# Mutations at the interface of a minibinder and a Methylobacteriaceae protein

The target was a protein of unassigned function from Methylobacteriaceae.

Target sequence: MIQENAASLMPTLRGRHLYADQGVRVGRVREVRVGQDGTTLLAIVARRRLLGGGEIGIPVSTLSQVGPVLTMRGTRDTIRAIPPL

Starting minibinder sequence: MKQILELNVAGTTYTIPFDKKSEKELFGYLVNMLKAKFGDDLEKARAEAKKLVAENEESEYDDLYVDLVEFWDIVIEKDAAEAAAQ

Folding the sequences together gives this model.
């Protein structure tokens, strides 16, 4: 099993659009970064304007790929509520 | 400083804050262009917005076109809700 890190995940995730529940497009993944705890890998997502804008950090471990689509759990309201970085 | 865009579509006024003037100006232009082209045909305006998403996937403003589609979804939903309340 190849151990994942930010550098190895960046080409796979960077530039991809992230979707939430009900097909809501959250935004575009800009990079993968190690979080403030030094161990959590975060997908840094440029959140869409109508969902509040800014950049948000989504733990890579909570992302799923369903077929060709990169997804996370969440509604419009929960996405809007995520504090920006 | 927030840049505030106020839009009237299908009888309802929407207020949208933007962080950048360039984004506010482009979004306002696109909404007004769709209003001018399609008028009361909200579904055709939405379909054109979806086409713009596909045509602008490499633009630095690509997510703004997705916001345009979602904006039209909000307009359509609001318009339908108002019709049902009558």

All structures here were predicted by computer, and every outcome was calculated from the modelled interface rather than measured.

## Binder helix 3 and positions 18 and 19

Design 1 introduced p.Asp19Met, p.Asp63Phe and p.Glu70Arg into the starting binder, and predicted binding was weaker. The mutations removed one acid from a loop and two from helix 3, reversing the charge at position 70. Neither binder could be placed reliably on the target, so no contacts explained the difference. The starting design remained the current lead.

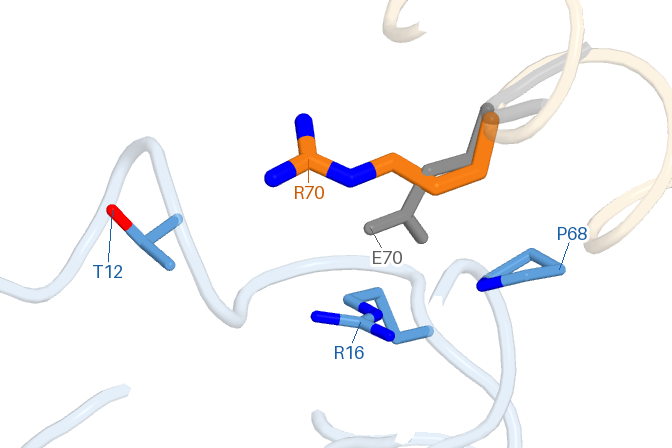
The p.Glu70Arg site is shown with target Thr12, Arg16 and Pro68, with the old side chain (overlaid on the new pose) in gray, the new one in orange and target residues in blue. Each close-up shows one of several predicted models, with close polar atoms joined by dashes; only those that persist from model to model count as bonds in the text.

Design 2, carrying p.Phe18Tyr, p.Asp63His and p.Val66Tyr, was expected to be a weaker binder than the current lead. It added a hydroxyl to a ring in strand 2 and replaced an acid and a small hydrophobic residue in helix 3 with rings. Its position on the target was uncertain, and the mutations were dropped.

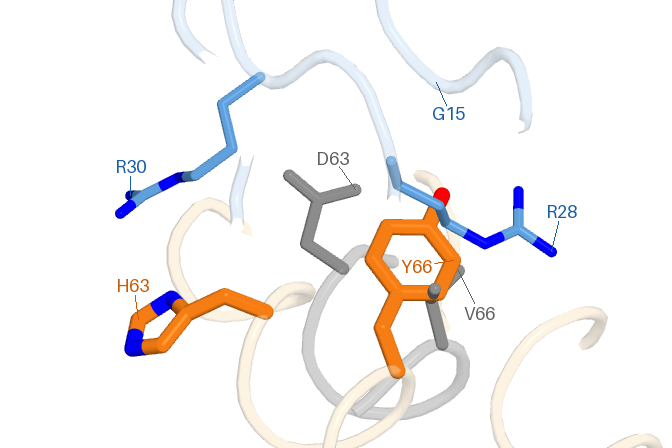
Mutations p.Asp63His and p.Val66Tyr are shown with target Gly15, Arg28 and Arg30.

With p.Asp73Glu and p.Ile76Glu, design 3 had weaker predicted binding. Both lay in helix 3, where one lengthened an acidic side chain and the other turned a hydrophobic residue into an acid. The added negative charge did not yield a defined binding mode, and the lead was unchanged.

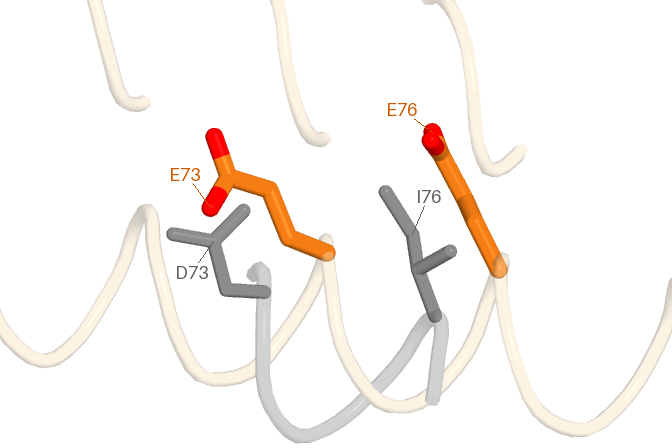
Mutations p.Asp73Glu and p.Ile76Glu are shown, with no target residue near enough to draw.

Design 4 paired p.Val66Trp with p.Asp67Tyr and was expected to bind more weakly. Large aromatic side chains can bury considerable surface when they meet a matching pocket, but these neighbors on helix 3 produced no dependable interface. Neither was kept.

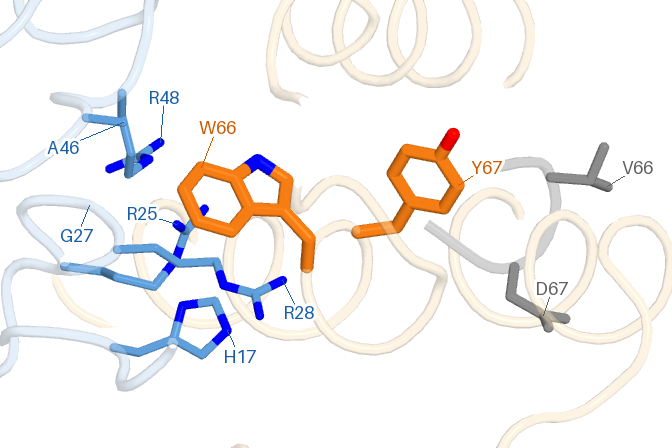
Mutations p.Val66Trp and p.Asp67Tyr appear with target residues including His17, Arg25, Arg28 and Arg48.

In design 5, p.Asp67Val and p.Glu70Trp weakened predicted binding. Two acids of helix 3 became hydrophobic and so lost the capacity to form salt bridges. That may have mattered, although the complex was too uncertain to show it. The starting design stayed in the lead.

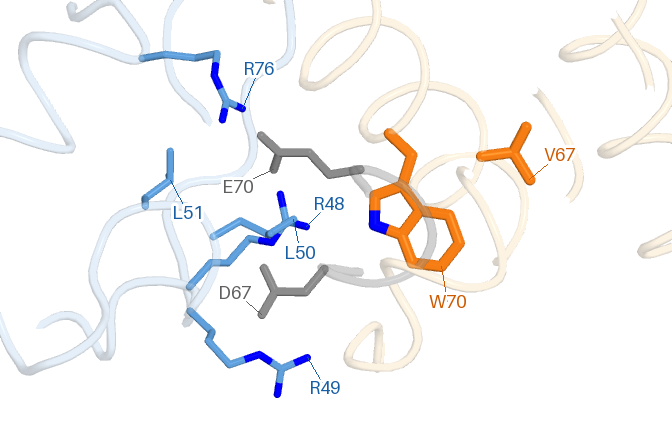
Mutations p.Glu70Trp and p.Asp67Val are drawn with target Arg48, Arg49, Leu50, Leu51 and Arg76.

Design 6 combined p.Phe18Tyr, p.Asp19Tyr and p.Val53Asp, and it too was expected to be a weaker binder. It placed adjacent tyrosines where strand 2 met a loop and put a charge at a formerly hydrophobic position in helix 2. No trustworthy contacts accounted for the result, and the set was discarded.

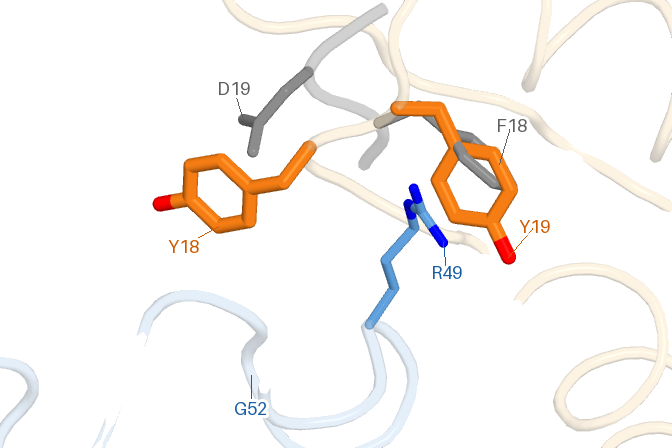
Mutations p.Asp19Tyr and p.Phe18Tyr are shown with target Arg49 and Gly52.

For design 7, which carried p.Asp62Ser, p.Val66Ile and p.Phe71Tyr, predicted binding was weaker. These modest changes to helix 3 removed a charge, enlarged a branched side chain and made a ring more polar. The binder's placement remained unresolved, leaving the cause open, and the lead was retained.

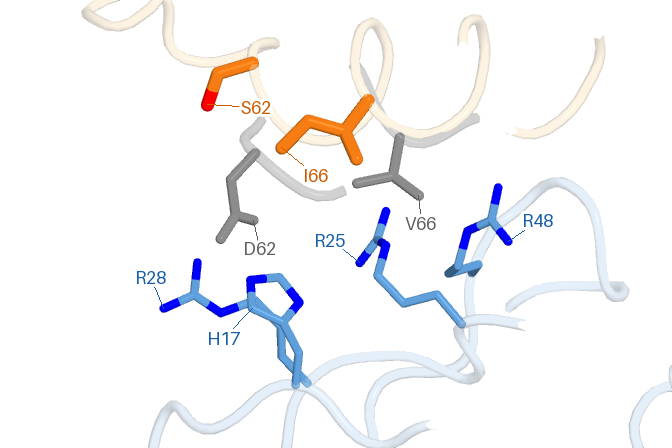
Mutations p.Val66Ile and p.Asp62Ser appear with target His17, Arg25, Arg28 and Arg48.

Mutations p.Asp19Trp and p.Val66Tyr gave design 8 weaker predicted binding. Aromatic bulk in the loop and helix 3 brought no reliable docking and was not carried forward. Every enlargement of binder Val66 had now accompanied a loss, though always alongside other mutations.

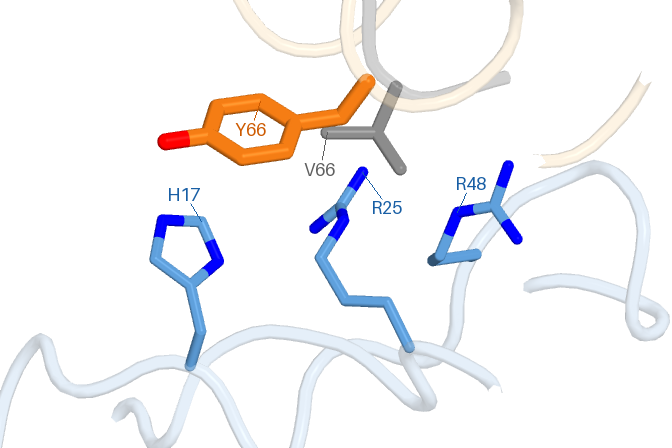
Mutation p.Val66Tyr is shown with target His17, Arg25 and Arg48.

## Binder strand 2 with helices 2 and 3

Design 9, with p.Pro17Glu and p.Val53Gly, was expected to be a weaker binder. Strand 2 gained an acid, while helix 2 gained a glycine, which tends to destabilize helices. Without a credible complex, neither change could be linked to a contact, and the starting design remained the current lead.

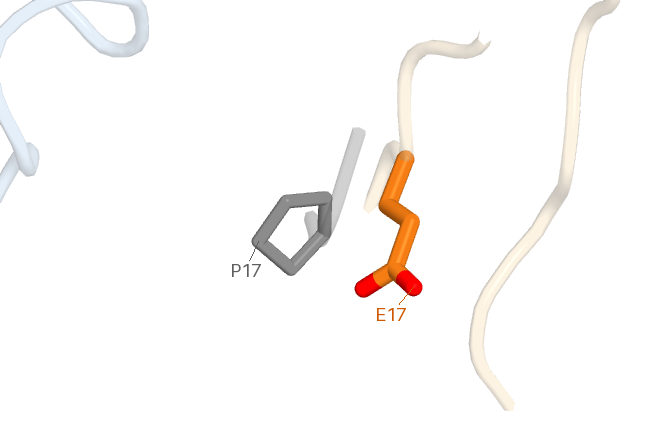
Mutation p.Pro17Glu is shown, with no target residue within drawing distance.

Design 10 introduced p.Pro17Thr and p.Glu70Asp, and predicted binding was much stronger. Unlike its parent, this binder adopted a well-defined position on the target. Its Asp70, in helix 3, formed salt bridges with target Arg25 and Arg48, while its Thr17, in strand 2, only grazed target Arg49.

Aspartate has the same charge as glutamate on a side chain one carbon shorter, which may have positioned the carboxylate well for both arginines. Replacing proline also restored a backbone amide hydrogen and supplied a residue suited to strands, possibly helping strand 2 present its neighboring side chains. Neither mutation was tested alone, so the gain belonged to the pair. Both were kept, and design 10 became the current lead.

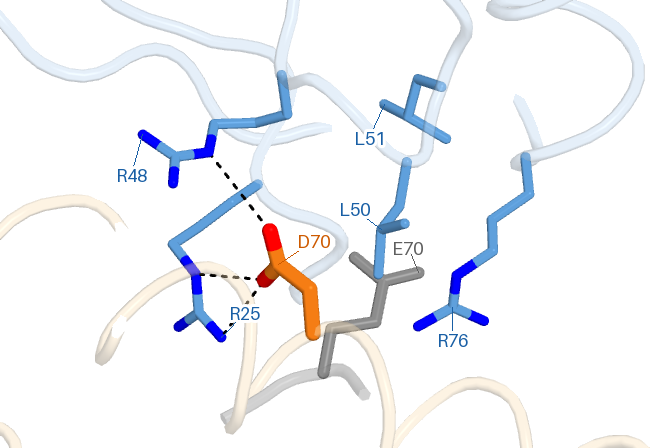
Mutation p.Glu70Asp is drawn with target Arg25, Arg48, Leu50, Leu51 and Arg76.

Design 11 applied p.Asp63His, p.Asp70Glu and p.Asp79Glu to this lead and was expected to be a far weaker binder. All three lay in helix 3. In the lead, binder Asp63 held target Arg48 through a salt bridge and a backbone hydrogen bond, binder Asp70 bridged target Arg25 and Arg48, and binder Asp79 had no persistent partner. The variant no longer docked reliably and was set aside. Its return to glutamate at position 70 was consistent with a need for the shorter acid, but the lost charge at position 63 could equally have been responsible.

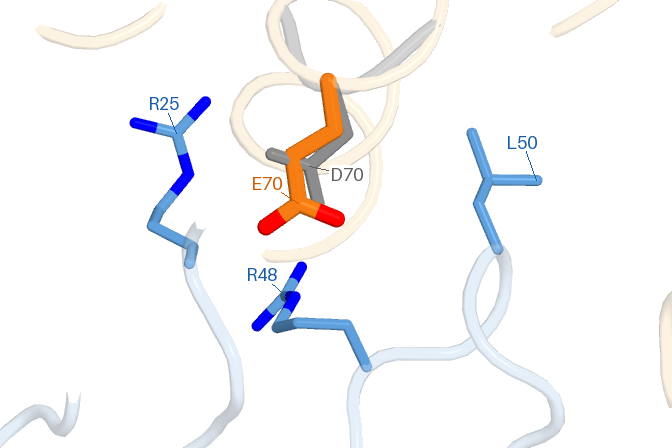
Mutation p.Asp70Glu is overlaid on the earlier pose with target Arg25, Arg48 and Leu50.

With p.Thr12Asn, p.Asp63His and p.Glu82Ala, design 12 showed much weaker predicted binding than the current lead. Binder Thr12 in strand 2 and Glu82 in helix 3 had made no steady contact, so the loss of a defined complex pointed most plausibly to position 63. Histidine is mostly neutral and would be a poor substitute for a carboxylate paired with target Arg48. Indirect effects of the other mutations were not excluded, and none was retained.

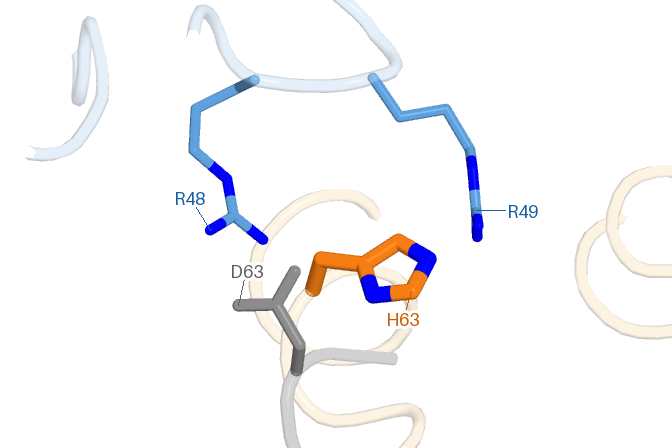
Mutation p.Asp63His is overlaid on the earlier pose with target Arg48 and Arg49.

Design 13 carried p.Ile16Leu and p.Ala81Glu, and its predicted binding was far weaker. Binder Ile16 in strand 2 had rested against target Leu50, whereas binder Ala81 in helix 3 had no lasting contact. After mutation, the binding mode was uncertain. Leucine is as large as isoleucine but branches at a different carbon, so the result suggested that shape mattered at this hydrophobic contact, although the new charge at position 81 may have contributed. Design 10 kept the lead.

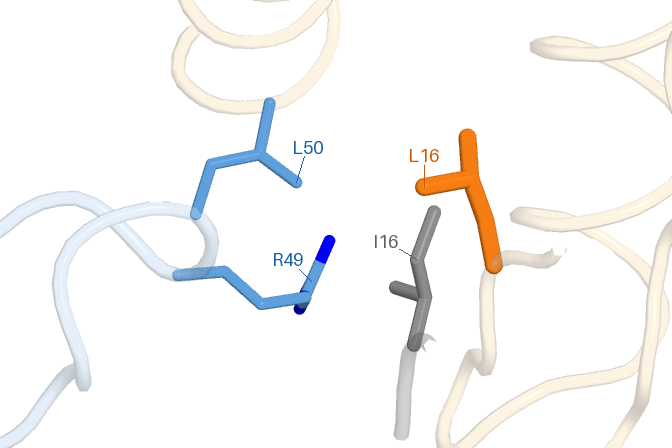
Mutation p.Ile16Leu appears with target Arg49 and Leu50.

## Acidic and hydrophobic positions on the binder's helices

Design 14 added p.Asp62Ser, p.Asp73Glu and p.Ile76Glu and was expected to be a stronger binder. Within helix 3, Asp73 had only brushed target Arg25 and Arg76, whereas Glu73 formed salt bridges with both, probably because of its longer reach. Binder positions 62 and 76 made no steady contact before or after, but their contributions could not be separated from that of position 73. All three mutations were carried forward in the new lead.

The same mutations at binder positions 73 and 76 had weakened predicted binding in design 3. One interpretation was that extra reach helped only once Thr17 and Asp70 had established the binder's placement, though Ser62 also distinguished the two designs.

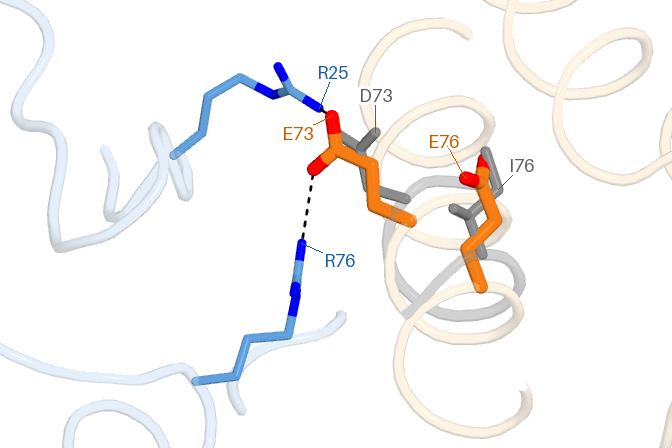
Binder mutations p.Asp73Glu and p.Ile76Glu are shown with target Arg25 and Arg76.

In design 15, p.Glu23Gly, p.Asp70Phe and p.Glu73Leu made predicted binding much weaker. Each removed an acid engaged in salt bridges: Glu23 in helix 1 with target Arg49, Asp70 with target Arg25 and Arg48, and Glu73 with target Arg25 and Arg76. The uncharged replacements could not reproduce these pairings, which likely explained why the binder had no dependable placement. The mutations were rejected.

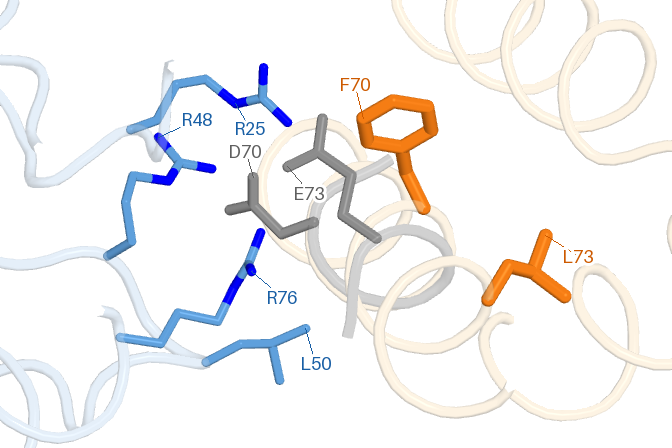
Mutations p.Asp70Phe and p.Glu73Leu are overlaid on the earlier pose with target Arg25, Arg48, Leu50 and Arg76.

Design 16, bearing p.Leu64Phe and p.Phe71Met, was expected to bind far more weakly than the current lead. In helix 3 of the lead, Leu64 lightly touched target Arg49 and Phe71 lay against target Leu50. The variant kept every acid yet gave no reliable complex, suggesting that charge alone was insufficient. Flexible methionine may have covered target Leu50 less well than a rigid ring, or the larger residue at position 64 may have disturbed local packing. Neither mutation was kept.

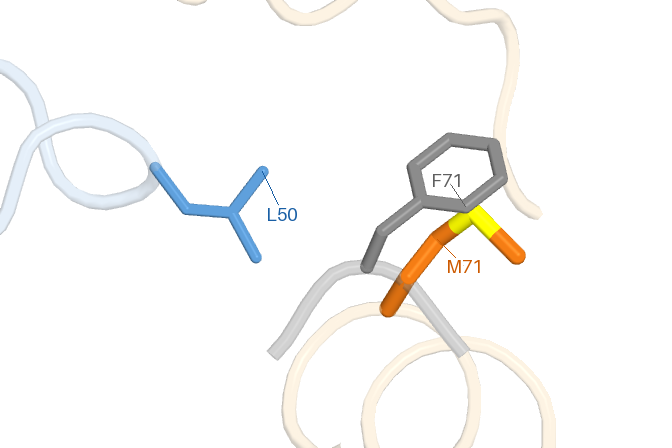
Mutation p.Phe71Met is drawn with target Leu50.

## The interface as a whole

Design 14 was the best overall, with a confidently modelled interface and much stronger predicted binding than the starting design. It carried p.Pro17Thr, p.Asp62Ser, p.Glu70Asp, p.Asp73Glu and p.Ile76Glu.

Final sequence: MKQILELNVAGTTYTITFDKKSEKELFGYLVNMLKAKFGDDLEKARAEAKKLVAENEESEYSDLYVDLVDFWEIVEEKDAAEAAAQ

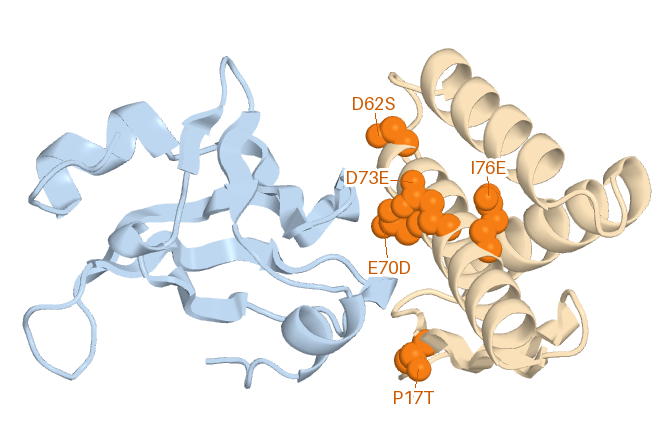
The whole final complex is shown with the target in pale blue, the binder in pale orange and the side chains that differ from the start as orange spheres.

The predictions favored a row of acids on binder helix 3 facing the target's arginines. Binder Asp63 paired with target Arg48, Asp67 with target Arg48 and Arg49, Asp70 with target Arg25 and Arg48, Glu73 with target Arg25 and Arg76, and Glu77 with target Arg76. From helix 1, Glu23 added a salt bridge to target Arg49. Length appeared to matter as well as charge: the favored combination had the shorter aspartate at position 70 and the longer glutamate at 73, together with threonine at 17.

The predictions also favored closely fitted hydrophobic side chains. Binder Ile16, Phe71 and Ile74 gathered around target Leu50, while binder Phe18, Val66 and Ile74 lay against target Arg49, Arg48 and Arg76, respectively. Because mutations always came in groups, the evidence against any one was indirect. Within that limit, the predictions argued against removing the interface acids, enlarging binder Val66, adding a hydroxyl to binder Phe18, or replacing binder Ile16 or Phe71, even with chemically similar residues.